Changing a nanobody's interface with a cation transporter

The target is a cation transporter, and the sequence used here may be just one domain of it. The site has two parts: a helical stretch rich in aromatic side chains, and neighbouring strands and a loop rich in lysines.

The target sequence is: MQNQYRLGVSKVNLVTRKLKLRLIEPPTLQQAVEEIDQLYGLNSVAFDDNKKMLRLAYDASRIGIEDVEAILTKQGMTIDQGWWNRAKEEHYRFVDQNIKDNAAKEPWSCH

The binder is a nanobody of 124 residues, which starts as: QVKLEESGGGLVQAGGSLRLSCAASERTDSIYLMAWFRQAPGAEREFVAVIFWISGITYYADSVKGRFTISRDNAKVTVYLQMNNLKREDTAVYFCAVGLDDFPDFEEDEFDYWGQGTQVTVSS

Predicted structure:
Amino acid sequence: MQNQYRLGVSKVNLVTRKLKLRLIEPPTLQQAVEEIDQLYGLNSVAFDDNKKMLRLAYDASRIGIEDVEAILTKQGMTIDQGWWNRAKEEHYRFVDQNIKDNAAKEPWSCH
Amino acid sequence: QVKLEESGGGLVQAGGSLRLSCAASERTDSIYLMAWFRQAPGAEREFVAVIFWISGITYYADSVKGRFTISRDNAKVTVYLQMNNLKREDTAVYFCAVGLDDFPDFEEDEFDYWGQGTQVTVSS
């Protein structure tokens, strides 16, 4: 009853992301969103047409921002190359990798 | 409420260096990022540099890349802007800004708090 997360998503690994998109064709956008939504570990994806902003929530131990970007590129879309989006993208990669590294470590073992 | 105290501005000859500081206090455990902006007389305020607090990732405006370095001191909750090889075009009031939100909408200048500004003047 309190299952708020989709299959493959753990709250402790859940991250949120916001990326502005540049080349937005409605059919291509819909296809990209549908494909992203099917990623194992994705919790939610939505597009804010007013701000041209893709909003994501996913389990960063399973998915990285690179997986989302790959789908966008495959569908002929690009992330806005403004300095802010580039800064966010670098930060997202850093955080995703830290979560993946932590998930791969041995649990709190005292040996 | 975050309080920001800027310092380090002044008059310098072209080719010289200055280091700006911006110390944050109160609610500092909520800081997500800190940034520097500048505004020349008669111009719109423009982005200079940003640092994400936790990751330490930095980003710079093209006009200052390679000459300016943003850095932080986590213990003092202070951001610095090292400005080298200063040019007359760098003359401006420099503002420190703080984002407490996970991701402010930068297009709207939605940083949560701003410093009072510190004047940097580069003479020939």

Residues are numbered sequentially along each chain, not by an antibody scheme. Every structure and outcome here reflects how a computer model sees the interface, and none comes from an experiment. Each trial mutates the baseline, meaning the best design so far, and is compared with it. The first baseline is the starting design, which the model cannot place reliably on the target.

Trial 1 makes P104F in the binder's CDR3 loop, and the result is a better predicted binder. The complex now has a defined arrangement, with F104 resting against the target's W84. Phenylalanine offers a broad, nonpolar ring to the tryptophan, and removing proline also frees the backbone, so either effect may contribute. P104F enters the baseline.

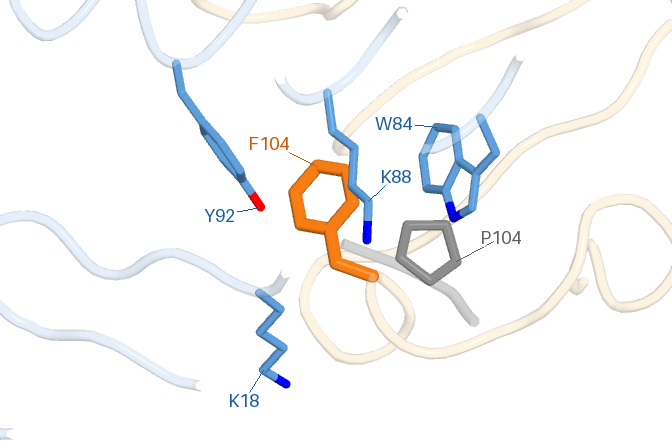
P104F near the target's K18, W84, K88 and Y92, with the old side chain in gray, the new one in orange and target residues in blue. In every panel, a dashed line is a polar contact in that particular model; the discussion ignores those that don't recur across predictions.

Trial 2 tries I57K in CDR2, which is predicted to be harmful. I57 lies against E90, H91 and F94 on the target's helix, whereas the lysine variant has no dependable placement. A lysine might seem a natural partner for E90, but the isoleucine's branched, nonpolar surface probably matters more beside the two rings. The baseline keeps I57.

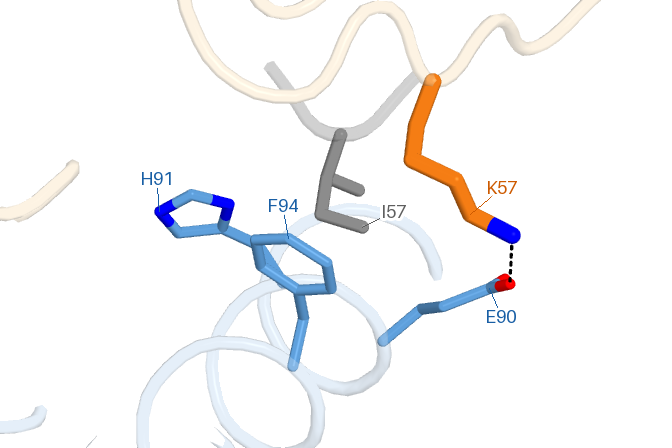
I57K with the target's E90, H91 and F94.

Trial 3 combines Y59N in CDR2 with E107N in CDR3, and the modelled interaction is about as strong as before. Y59 touches the target's W83, R86 and A87, while the smaller N59 reaches only W83. N107 gives up the glutamate's salt bridge to the target's K20. Elsewhere, the binder's V50 moves from W83 to W84, S55 leans on H91, and F103 meets R55. These gains may offset the losses, and neither mutation is kept.

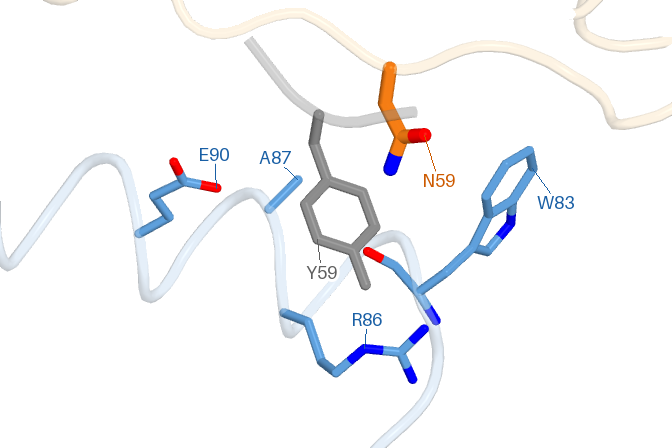
Y59N with the target's W83, R86, A87 and E90.

Trial 4 pairs F52D/S55T in CDR2, giving a much poorer predicted binder. In the baseline, F52 nestles among the target's W84, A87, K88 and H91, and S55 hydrogen-bonds to H91 while touching F94. With both changed, the model loses any clear binding arrangement. Replacing a ring with a small, charged group in a largely nonpolar spot is a likely cost, though this trial cannot divide the blame. Both are dropped.

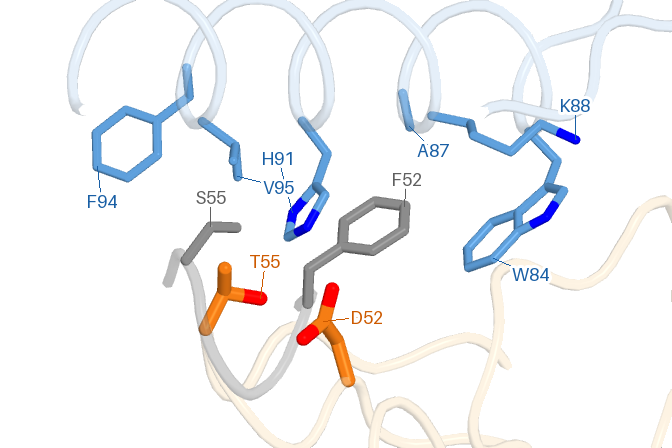
F52D/S55T with the target's W84, A87, K88, H91, F94 and V95.

In trial 5, L33P in CDR1 comes with F52L, and the modelled interaction gets weaker. The binder's L33 and F52 both touch the target's W84, and the variant cannot be placed with confidence. Leucine keeps position 52 nonpolar but lacks a flat face, while proline shortens the side chain at 33 and constrains the backbone. Either could be responsible, and the baseline stands.

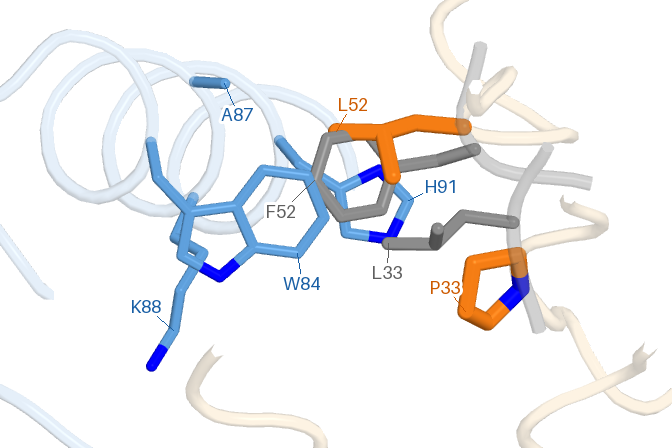
L33P/F52L with the target's W84, A87, K88 and H91.

Trial 6 makes F52N alone, which is predicted to be very harmful. The ring's contacts with the target's W84, A87, K88 and H91 give way to an uncertain placement. Asparagine is neutral, so an unwanted charge is not needed to upset this position. Every replacement tried here removes the aromatic ring, which suggests that its size and shape suit this part of the helix. F52 stays.

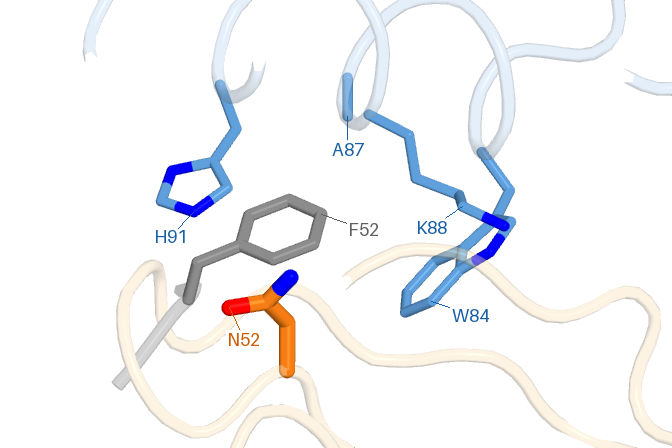
F52N with the target's W84, A87, K88 and H91.

Trial 7 joins Y59E in CDR2 to F103A in CDR3, and the modelled interaction becomes much stronger. E59 still touches the target's W83 and A87, though no longer R86. F103 has no consistent partner, but the small A103 sits against the target's K18. The binder's D105 gains a hydrogen bond to W84 and a salt bridge to K88, and S55 settles against H91, while V50 leaves W83. Shedding a bulky ring may let CDR3 approach more closely, but the credit belongs to the pair. Both mutations join the baseline.

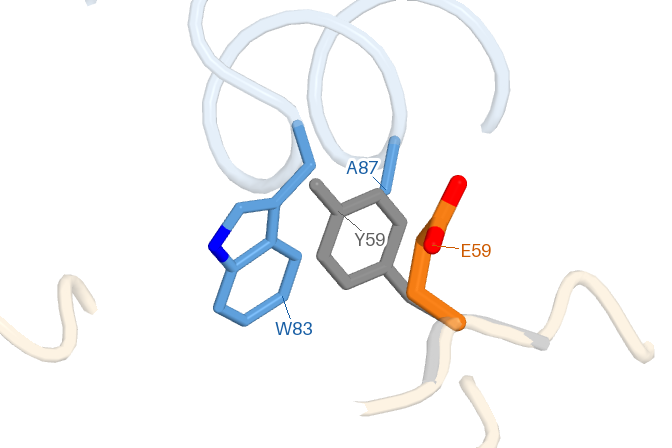
Y59E with the target's W83 and A87, the old binder laid onto the new pose.

Trial 8 tests D105E in CDR3 and yields a far poorer predicted binder. The side chain keeps its charge and grows by one carbon, yet it trades the bonds to the target's W84 and K88 for contact with M53. The whole binder shifts: S55 no longer rests on H91, E107 leaves K20, and E108 loses its salt bridge to K18. New contacts from the binder's Y32 to H91 and V50 to W84 apparently do not compensate. The baseline retains D105.

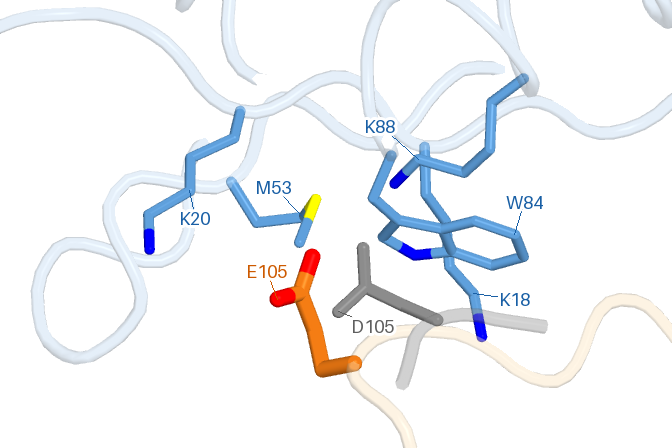
D105E with the target's K18, K20, M53, W84 and K88.

Trial 9 makes I54A/D105E, spanning CDR2 and CDR3, and the pair is predicted to be helpful. E105 again gives up the aspartate's bonds to W84 and K88, but now forms a salt bridge with the target's K20, which E107 releases. The binder's D102 gains a backbone hydrogen bond to K18 and both touches and hydrogen-bonds to Y92, while F104 leaves W84. Only I54A distinguishes this variant from that of trial 8, so it changes how the glutamate is received. The contacts do not explain how, since isoleucine and alanine alike only graze the target's H91 and F94. Both mutations are carried forward.

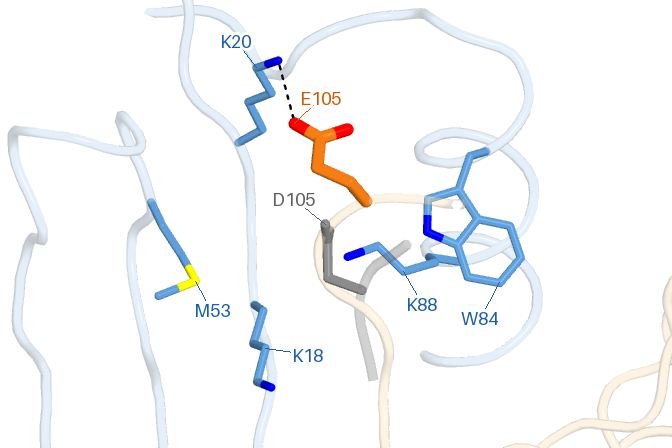
D105E with the target's K18, K20, M53, W84 and K88.

With A103Y in trial 10, the modelled interaction gets much weaker. In the current baseline, A103 tucks against the target's W84 and makes backbone hydrogen bonds to W84 and K88. Tyrosine finds no lasting partner, the binder moves, D102 loses Y92 and F104 loses K18. Like the original phenylalanine, it is probably too large for a place where the backbone comes close to the target. A103 remains.

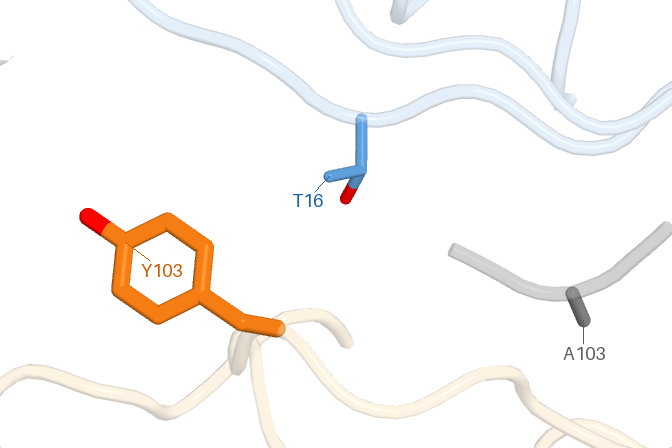
A103Y with the target's T16, the old binder laid onto the new pose.

Trial 11 introduces F104I, which is predicted to do considerable harm. F104 now lies among the target's K18, K20, K51 and M53, with a backbone hydrogen bond to K88, whereas I104 merely brushes W84. Lysines have long hydrocarbon stems that can lie along an aromatic ring, and their charged tips can be drawn to its face. Isoleucine is nonpolar too, but presumably lacks the reach and flatness needed here. The mutation is discarded.

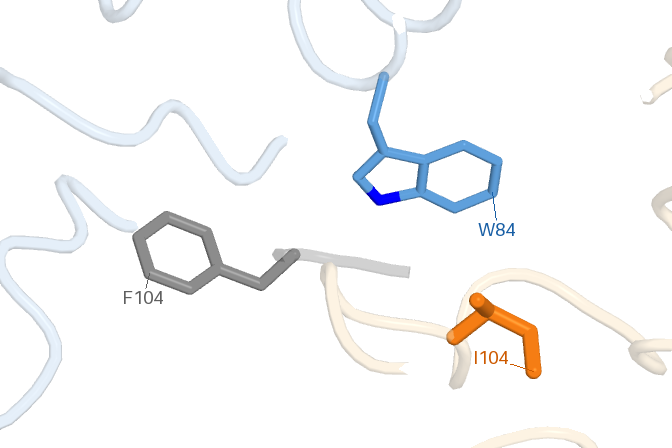
F104I with the target's W84, the old binder laid onto the new pose.

Trial 12 adds a hydroxyl to CDR3 through F106Y, producing a much poorer predicted binder. F106 touches both W83 and W84 of the target. Y106 keeps W84 and gains a backbone hydrogen bond to it, but loses W83, and the binder's F52 and A103 both lose their hold on W84. The polar tip may be hard to fit beside the tryptophans without displacing its neighbours. The baseline is unchanged.

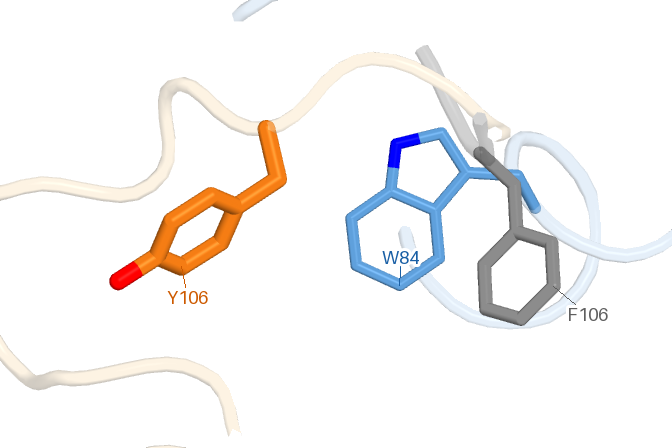
F106Y with the target's W84, the old binder laid onto the new pose.

In trial 13, E105Y weakens the modelled interaction sharply. The salt bridge to the target's K20 is gone, and the model no longer settles on an arrangement. An acid plausibly suits this lysine-rich surface better than a bulky, neutral ring, although trial 8 shows that charge alone is not enough. E105 is kept.

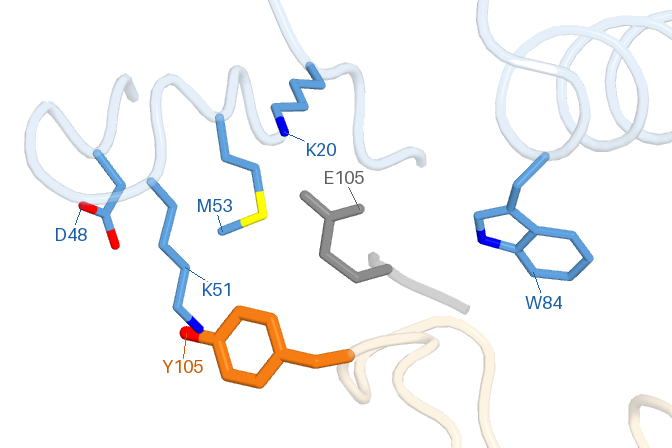
E105Y with the target's K20, D48, K51, M53 and W84, the variant laid onto the earlier design's pose.

Trial 14 makes F104I/F106L, and the result is a poorer predicted binder. I104 again loses the lysine cluster and only skims the target's W84, while L106 preserves contact with both W83 and W84. The binder's D102 leaves K18 and Y92 for T16, and A103 touches K18. The setback is smaller than with F104I alone, which hints that leucine is tolerated at 106, though it is not tested by itself. Neither mutation is adopted.

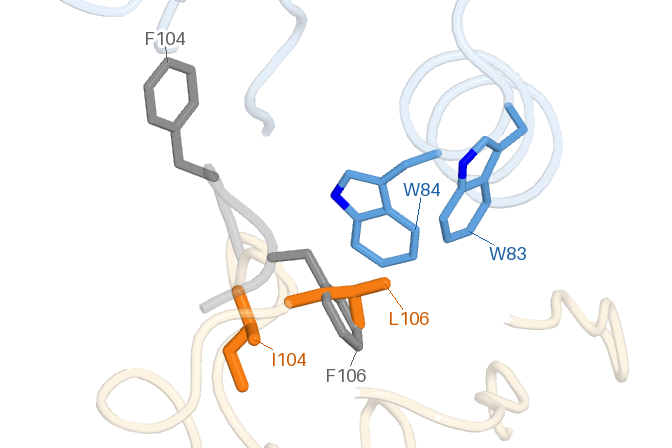
F104I/F106L with the target's W83 and W84, the old binder laid onto the new pose.

Trial 15 tries A103L, which is predicted to be harmful. Leucine rests on the target's K18 in place of alanine's close fit to W84 and K88. The binder's F104 and E105 pick up contacts with W84, and E105 also touches K18, but D102 loses K18 and Y92. As with the aromatic residues at 103, extra bulk seems to push the loop out of position. The baseline keeps its alanine.

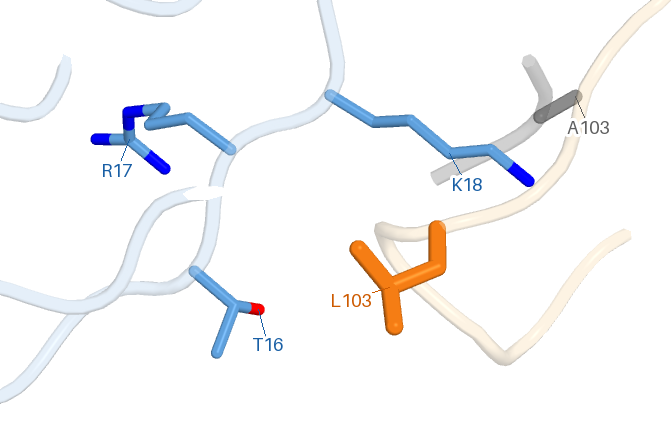
A103L with the target's T16, R17 and K18, the old binder laid onto the new pose.

Trial 16 makes S55T alone in CDR2, and the modelled interaction is far weaker. Threonine still touches the target's H91 and F94 but loses serine's hydrogen bond to H91. As the binder shifts, its Y32 bonds to H91 and its F37 and V50 meet W83, while E59 leaves W83 and D102 loses its bonds to K18 and Y92. The added methyl group may keep the hydroxyl from lining up with the histidine. S55 stays.

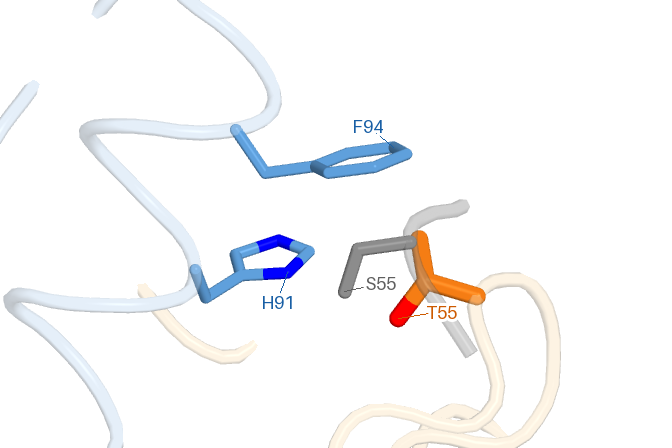
S55T with the target's H91 and F94.

Trial 17 combines S30G in CDR1 with E59Y in CDR2, a pair predicted to be strongly harmful. Position 30 has no regular target contact either way, and Y59 touches the target's W83 just as E59 does. Even so, the binder shifts and D102 loses K18 and Y92. The contacts at the mutated positions do not account for this, and the two effects cannot be separated. Both are left out.

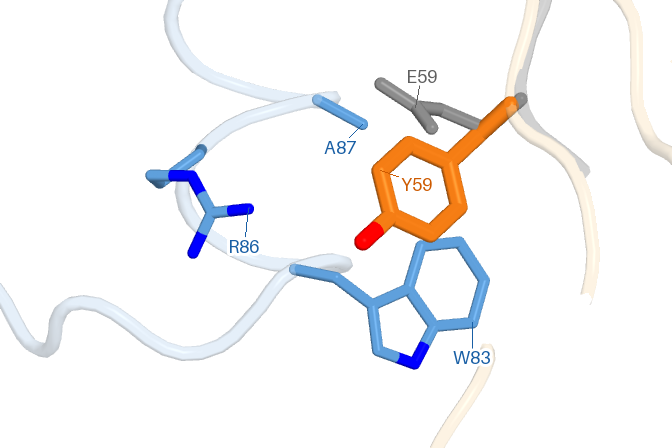
E59Y with the target's W83, R86 and A87.

The best design overall is the one from trial 9, carrying I54A/Y59E/F103A/P104F/D105E. It is a far better predicted binder than the start, and the model is confident of its interface.

Its sequence is: QVKLEESGGGLVQAGGSLRLSCAASERTDSIYLMAWFRQAPGAEREFVAVIFWASGITEYADSVKGRFTISRDNAKVTVYLQMNNLKREDTAVYFCAVGLDDAFEFEEDEFDYWGQGTQVTVSS

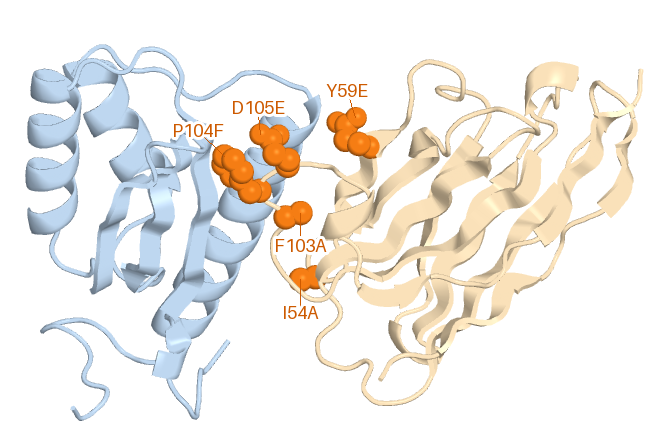
The final complex, with the target in pale blue, the binder in pale orange and the side chains that differ from the start as orange spheres.

Along the target's helix, the predictions favor broad nonpolar contact. The binder's L33, F47, E59 and F106 gather around W83 and W84, with the plain ring preferred to tyrosine at 106. An aromatic ring at 52 fills the space among W84, A87, K88 and H91. Further along, a nonpolar I57 lies against E90 and H91, Y32 also touches H91, and a small serine at 55 hydrogen-bonds to it.

Toward the target's strands, the predictions favor an aromatic ring flanked by acids. The binder's F104 lies among K18, K20, K51 and M53, while D102 engages K18 and Y92. E105 pairs with K20, but is favored only in company with I54A. Alanine at 103 leaves room for backbone hydrogen bonds to W84 and K88.

The predictions argue against bulk at binder position 103, removing the rings at 52 or 104, lysine at 57 and tyrosine at 105. They also warn against assuming that a similar side chain is safe: S55T, F106Y and D105E on its own each make the modelled interaction much weaker.